The target is an HMA domain-containing protein from Bacteroidota, possibly a single domain of it.

Target sequence: MQVEVFKTNVKTKKNADMVVNLIKRILPVGKVNFDLEDCDKILRIEANEIQLQSILKLLLDLGFTCTPLE

Starting nanobody, numbered sequentially along the chain: QVQLQESGGGLVQPGGSLRLSCAASGSTISDKFVGWYRQAPGKQREPVAISLGPGSAWYAEPVKGRFTISRDNAQNKVYLQMNSLKPEDTAVYYCWLESYDGSFQSWGQGTQVTVSS

Predicted starting complex, target first:
Amino acid sequence: MQVEVFKTNVKTKKNADMVVNLIKRILPVGKVNFDLEDCDKILRIEANEIQLQSILKLLLDLGFTCTPLE
Amino acid sequence: QVQLQESGGGLVQPGGSLRLSCAASGSTISDKFVGWYRQAPGKQREPVAISLGPGSAWYAEPVKGRFTISRDNAQNKVYLQMNSLKPEDTAVYYCWLESYDGSFQSWGQGTQVTVSS
Repeated sequence: MQVEVFKTNVKTKKNADMVVNLIKRILPVGKVNFDLEDCDKILRIEANEIQLQSILKLLLDLGFTCTPLE
Repeated sequence: QVQLQESGGGLVQPGGSLRLSCAASGSTISDKFVGWYRQAPGKQREPVAISLGPGSAWYAEPVKGRFTISRDNAQNKVYLQMNSLKPEDTAVYYCWLESYDGSFQSWGQGTQVTVSS
């Protein structure tokens, strides 16, 4: 089980829910959630295998920025 | 009731092409995720291509550069152009539609694509 966290510009719960639902449909993930109270609007993903480039491209295609935090 | 009807499947030689079509009724596609999943024998159904909106799409890695999804919102149809087909693409292909908030989804009955010499 791996965990990756990302800085994003997703600001609203509506948009966060859309992103979470889409990720769960297309990627083999265990847990996906946003922390919108964080100033960096953190996206957190738990999975056995993190498909980093797919996540980055997905948020970009939806019109958001997404940067991995190591 | 939302209904999705696929067409365009069949038997094709390796390197060939097919174009799948999906007609939707009972819901507009313009405000939905729409796309294609496939299920090969003995495997789980997996996403292949998803139209995220006009001009924006996601593709699974094995099909990038070979498959192209498109939508026609006016005719309420979604298409999958499949080029350079390989035996590994053999599967039942399902049209899929889902509301952005995840409150409902619908599946077609599936269309068989067989790539064999």

Every gain, loss and tie reported here is a computational estimate, as is every structure, and none has been measured.

Which way is Tyr100Trp, in the binder's CDR3, predicted to shift affinity? Neither way; it likely stays about the same. The starting design has no dependable docked position, and the larger aromatic ring does not give it one. It remains the incumbent, the best design so far.

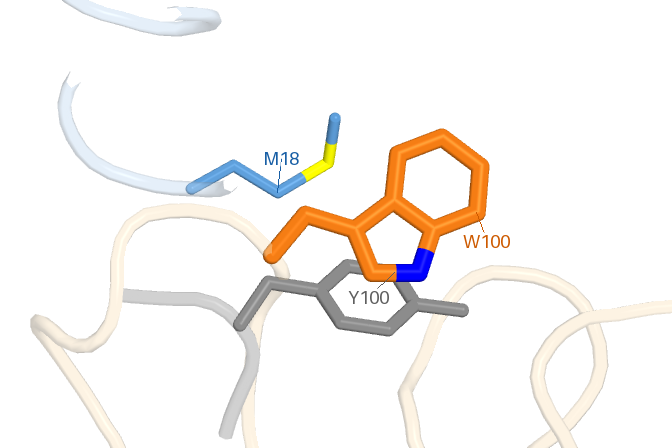
Tyr100Trp near target Met18, with the old side chain gray, the new one orange and target residues blue. Throughout, dashed lines are the polar contacts of just the one model drawn; some don't hold up in repeat predictions, and the text doesn't count them.

Might the Tyr100Asp mutant be expected to bind more poorly? Yes, poorer binding is expected. A small charged group replaces the ring, but with neither design reliably placed, no contact explains the decline.

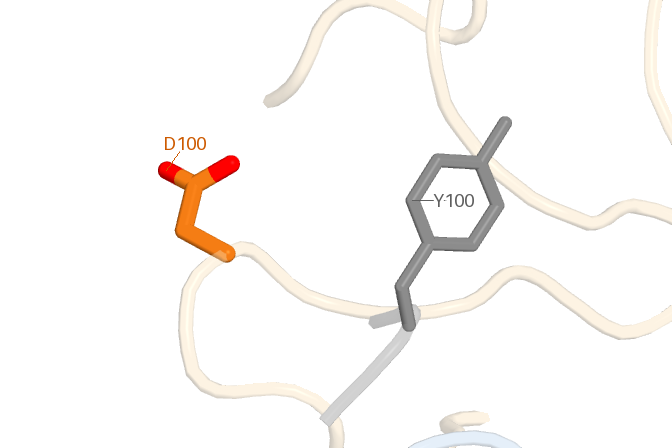
Tyr100Asp, with the old binder overlaid on the new pose and no target residue close enough to draw.

Does predicted binding drop with Tyr100Val? No, it holds roughly steady, and the docking stays uncertain. Since tryptophan and valine both match tyrosine while aspartate does not, hydrophobic character may matter more than size here. Tyr100 stays.

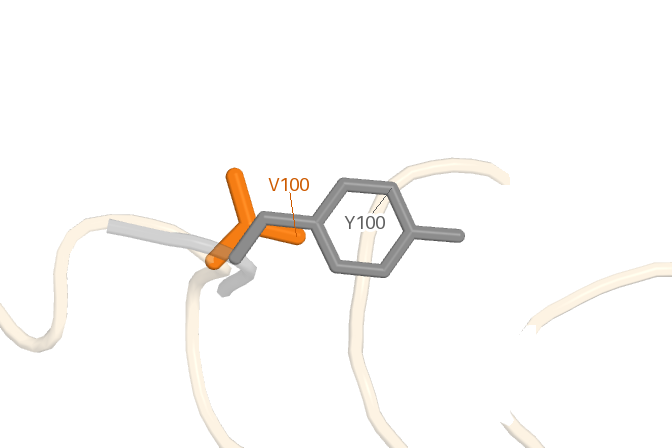
Tyr100Val, with no target residue close enough to draw.

If the CDR3 mutant Glu98Trp were built, would it beat the incumbent at binding? Probably not; it is predicted to fall short. Exchanging the acid for the bulkiest side chain leaves the complex unsettled, with no trustworthy contacts to compare.

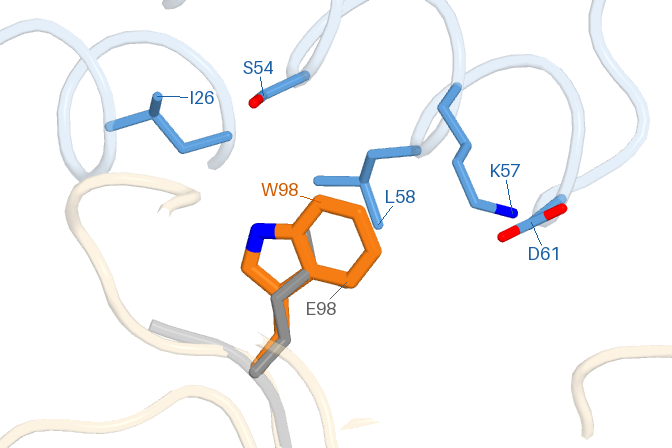
Glu98Trp near target Ile26, Lys57, Leu58 and Asp61, with the old binder overlaid on the new pose.

Would Leu52Asp, in CDR2, be preferred for engaging the target? No, the incumbent is predicted to bind better. Neither docks convincingly, so it is only a guess that the charge spoils a useful hydrophobic surface.

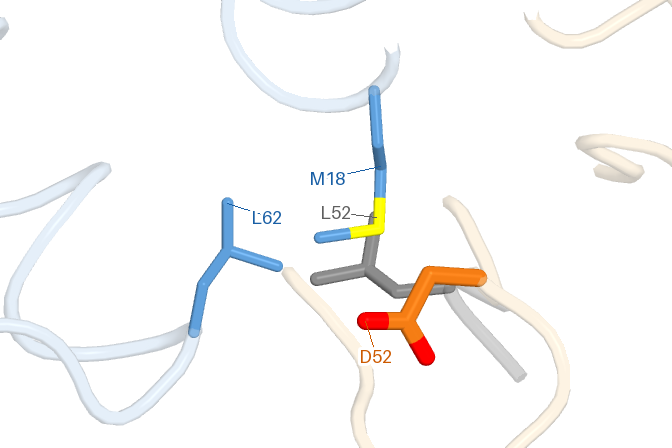
Leu52Asp near target Met18 and Leu62, with the old binder overlaid on the new pose.

In which direction should Asp101Gly, in CDR3, move affinity? Neither; it is likely about unchanged. The mutant does settle into a pose, with the Gly101 backbone hydrogen-bonding to target Asn21, but this brings no clear advantage and Asp101 is retained.

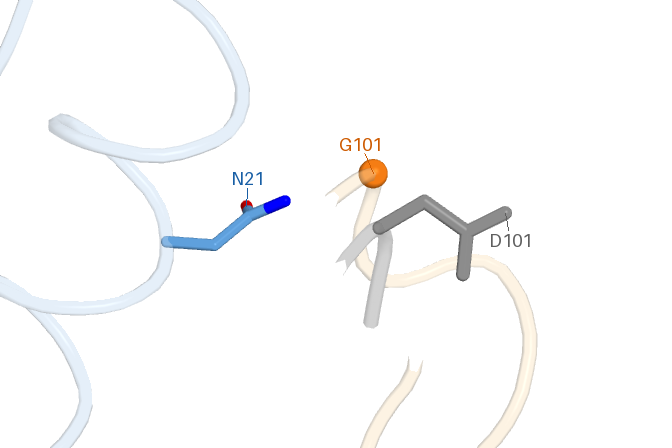
Asp101Gly beside target Asn21.

Should weaker binding be expected from Phe33Glu, in CDR1? Yes, it is predicted to be weaker. Both placements are uncertain, though a carboxylate would be a poor substitute for a ring that needs to be buried.

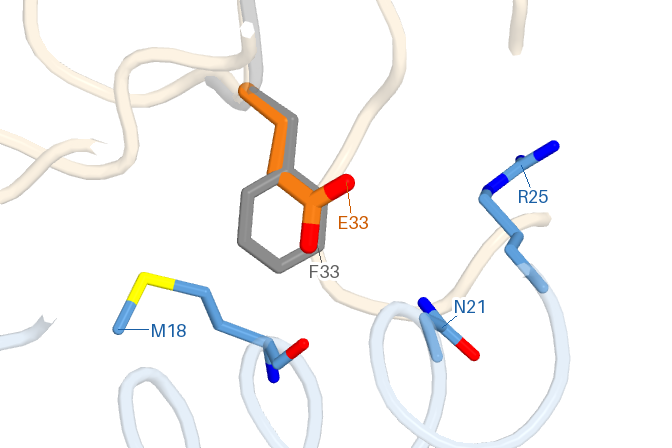
Phe33Glu near target Met18, Asn21 and Arg25, with the old binder overlaid on the new pose.

Does computed binding fall with Ile50Arg, in CDR2? Yes, it falls. A compact hydrophobic side chain becomes long and positively charged, and without a credible complex for either design the cause remains open.

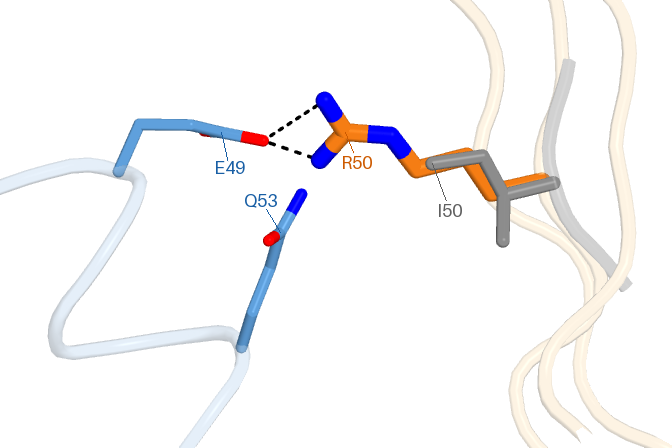
Ile50Arg near target Glu49 and Gln53, with the old binder overlaid on the new pose.

Would a Glu98Tyr mutant outdo the incumbent? Probably not; its predicted binding is poorer. Like tryptophan, tyrosine fails to settle the docking, which suggests that large aromatic rings fit badly at this position.

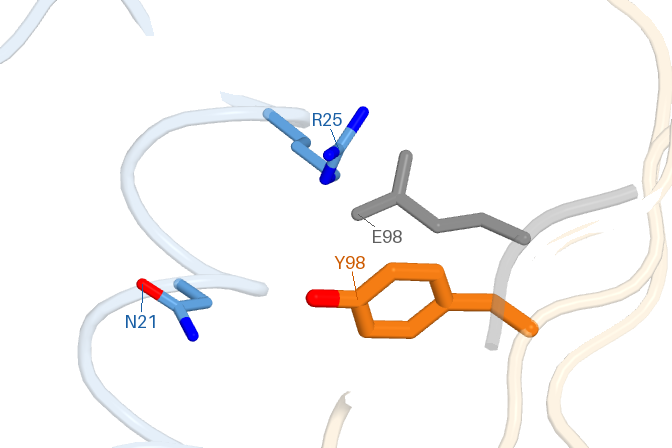
Glu98Tyr near target Asn21 and Arg25.

Is Glu98Leu to be preferred for engaging the target? Yes, it is predicted to bind better. The previously unplaced nanobody now docks with confidence, Leu98 resting against Asn21 and Arg25 on a target helix. Both are polar, but their side-chain carbons offer a surface that a medium-sized aliphatic residue can plausibly cover where a ring fits less well. This mutant becomes the incumbent.

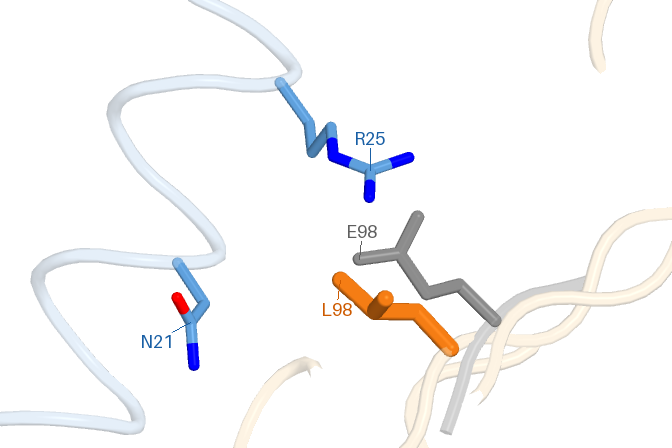
Glu98Leu beside target Asn21 and Arg25.

Which way does Phe33Met move predicted affinity? Sharply downward. In the incumbent, Phe33 nestles against target Met18, Leu22 and Leu62, whereas the mutant loses its reliable pose. Methionine is also hydrophobic, so this patch probably needs the broad, rigid shape of the ring.

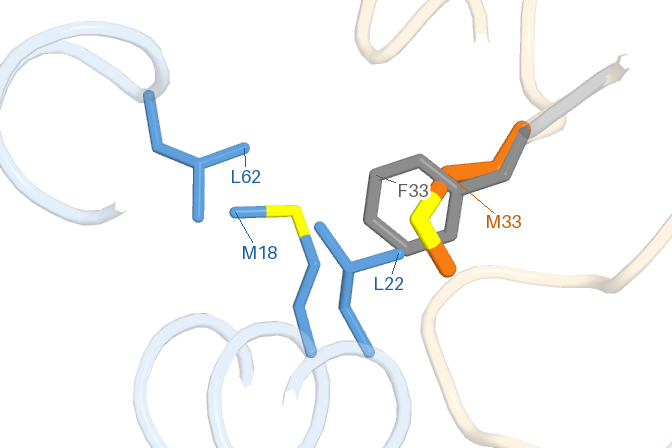
Phe33Met with target Met18, Leu22 and Leu62, the mutant overlaid on the earlier design's pose.

Might Asp101Tyr be expected to weaken binding? No; it should bind better. Asp101 offers only a backbone hydrogen bond to target Asn21. Tyr101 instead lies against target Lys14, Asn15 and Met18 and hydrogen-bonds to Asn15, a mixed surface that seems to suit a ring with a polar tip. Binder Leu52 also shifts its contact from target Leu62 to Leu58. The substitution is carried forward.

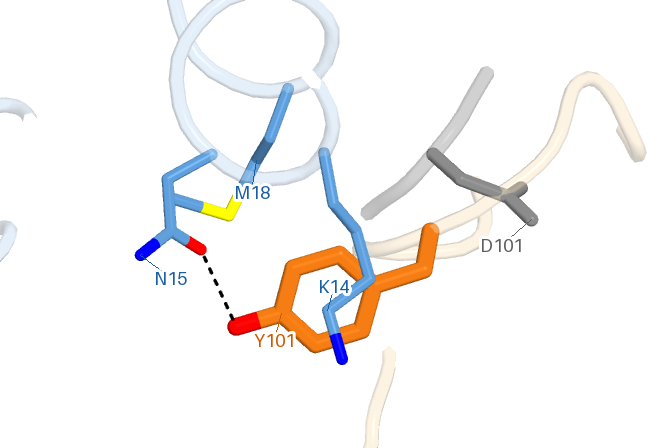
Asp101Tyr with target Lys14, Asn15 and Met18, the old binder overlaid on the new pose.

Does modelled binding drop with Gln105Glu, in CDR3? No, it climbs. The hydrogen bond from Gln105 to target Arg25 becomes a salt bridge. The two side chains are nearly the same shape, so the added charge attraction is the likely reason. Glu105 joins the incumbent.

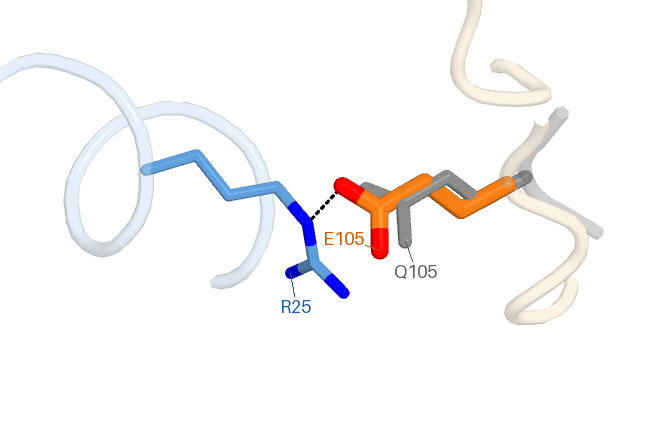
Gln105Glu beside target Arg25.

Were Leu98Gly built, would it surpass the incumbent? Probably not; it is predicted to fall far short. Gly98 keeps no consistent contact where leucine covered target Asn21 and Arg25. The binder's Ser99 and Tyr100 gain backbone hydrogen bonds to Asn21, its framework Tyr37 bonds to Arg25 but no longer through that residue's backbone, and its Tyr101 loses the bond to target Asn15. The new polar contacts apparently cannot repay the lost packing.

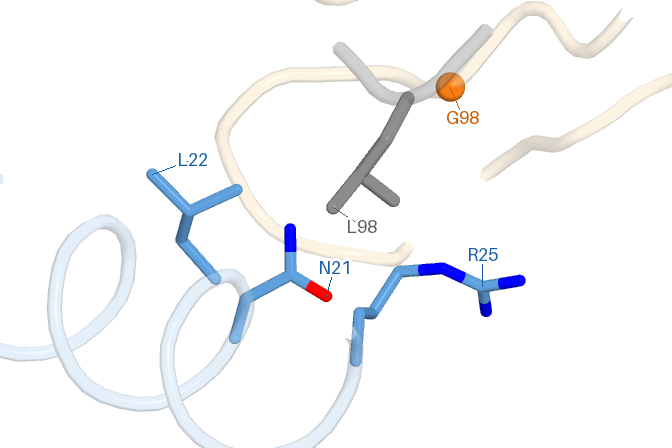
Leu98Gly near target Asn21, Leu22 and Arg25.

Would Leu98Pro be the better choice for engaging the target? No, the incumbent is predicted to bind far better. Leucine's contacts with target Asn21 and Arg25 give way to an uncertain placement. Proline is nonpolar, but it probably lacks the reach and may distort the backbone.

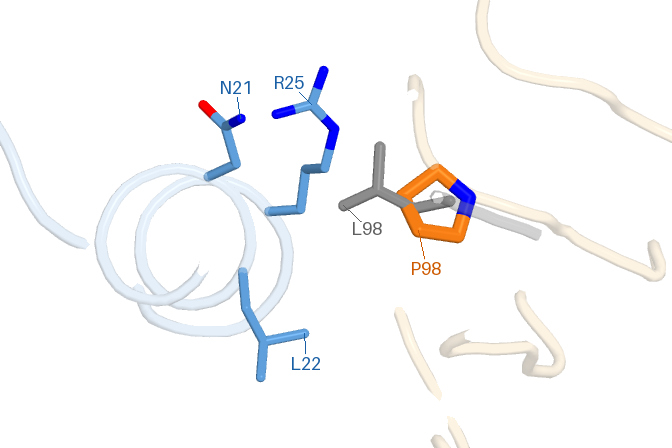
Leu98Pro with target Asn21, Leu22 and Arg25, the mutant overlaid on the earlier design's pose.

Where should Tyr101Ser send affinity? Downward; it likely drops. The ring's contacts with target Lys14 and Met18 vanish, along with the hydrogen bond to Asn15. Serine makes only the backbone bond to Asn21 seen with glycine and aspartate, suggesting that a hydroxyl is little use without the ring's reach and surface.

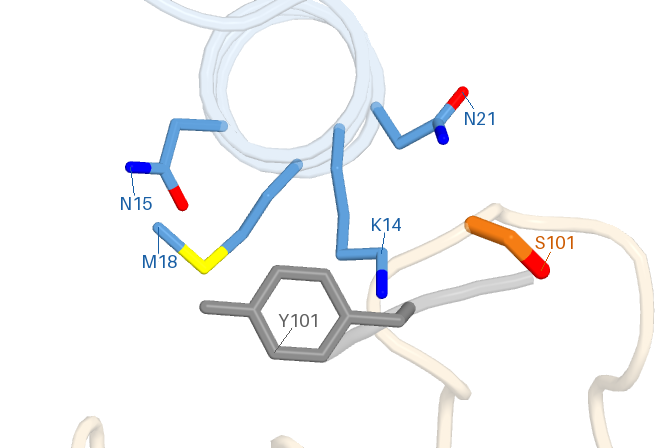
Tyr101Ser with target Lys14, Asn15, Met18 and Asn21.

Is Ser56His, in CDR2, expected to bind more poorly? No; it should bind better. Ser56 only grazes target Asp61, while His56 leans against it and forms a hydrogen bond. The imidazole seems long enough to bring a donor to the carboxylate, and the mutant takes over as incumbent.

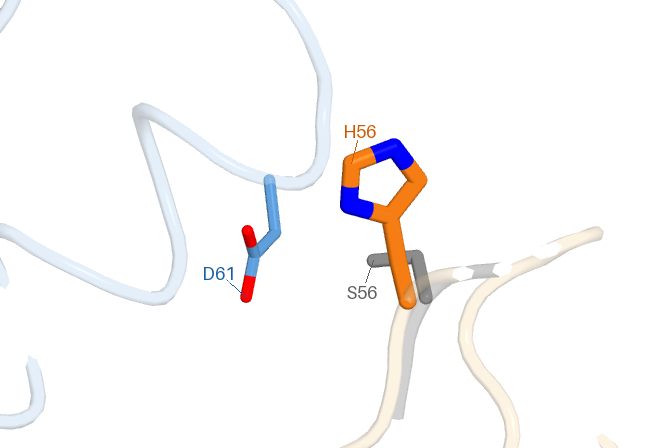
Ser56His beside target Asp61.

Does predicted binding drop with Leu98Ser? Yes, steeply. Serine merely brushes target Asn21 and Arg25. Binder Tyr100 gains a backbone hydrogen bond to Asn21, but in CDR2, Leu52 lets go of target Leu58 and His56 loses both its contacts with Asp61. Leu98 thus appears to help seat the whole nanobody, and it stays.

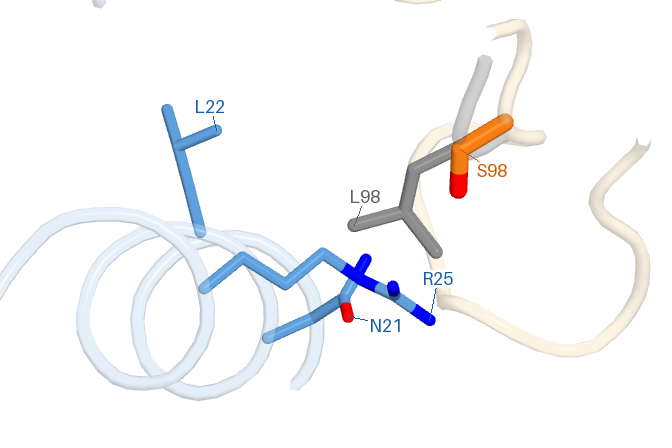
Leu98Ser near target Asn21, Leu22 and Arg25.

The best design overall is Ser56His/Glu98Leu/Asp101Tyr/Gln105Glu, which has a confidently modelled interface and is predicted to bind far better than the start.

Final sequence: QVQLQESGGGLVQPGGSLRLSCAASGSTISDKFVGWYRQAPGKQREPVAISLGPGHAWYAEPVKGRFTISRDNAQNKVYLQMNSLKPEDTAVYYCWLLSYYGSFESWGQGTQVTVSS

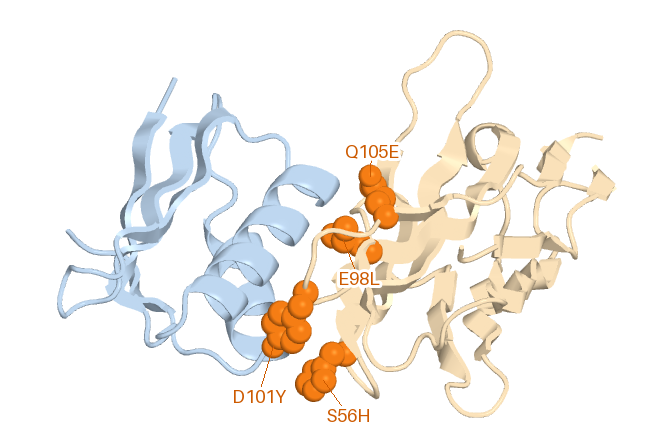
The whole final complex, with the target pale blue, the binder pale orange and side chains that differ from the start as orange spheres.

The predictions favor a binder that covers this target's hydrophobic helical face and meets the polar residues around it. Binder Phe33 supplies an aromatic ring for target Met18, Leu22 and Leu62, and Leu98 a medium-sized aliphatic side chain for Asn21 and Arg25. The binder's Pro47, Ile50 and Trp58 gather around target Ile26, its Leu52 meets Leu22, Leu58 and Asp61, and its Tyr100 touches Met18. Target Arg25 is a hub, also receiving binder Trp96 and a hydrogen bond to its backbone from Tyr37, although Tyr37, Pro47, Trp58 and Trp96 are never varied.

Around this core, the predictions favor side chains that reach a specific partner: an acid at binder position 105 for target Arg25, histidine at 56 for Asp61, and tyrosine at 101 for Lys14, Asn15 and Met18. They disfavor glycine, serine, proline, glutamate or a large aromatic at 98, methionine at 33 and small residues at 101. Glutamate at 33, arginine at 50 and aspartate at 52 or 100 also look best avoided, though that evidence comes from designs whose docking is uncertain.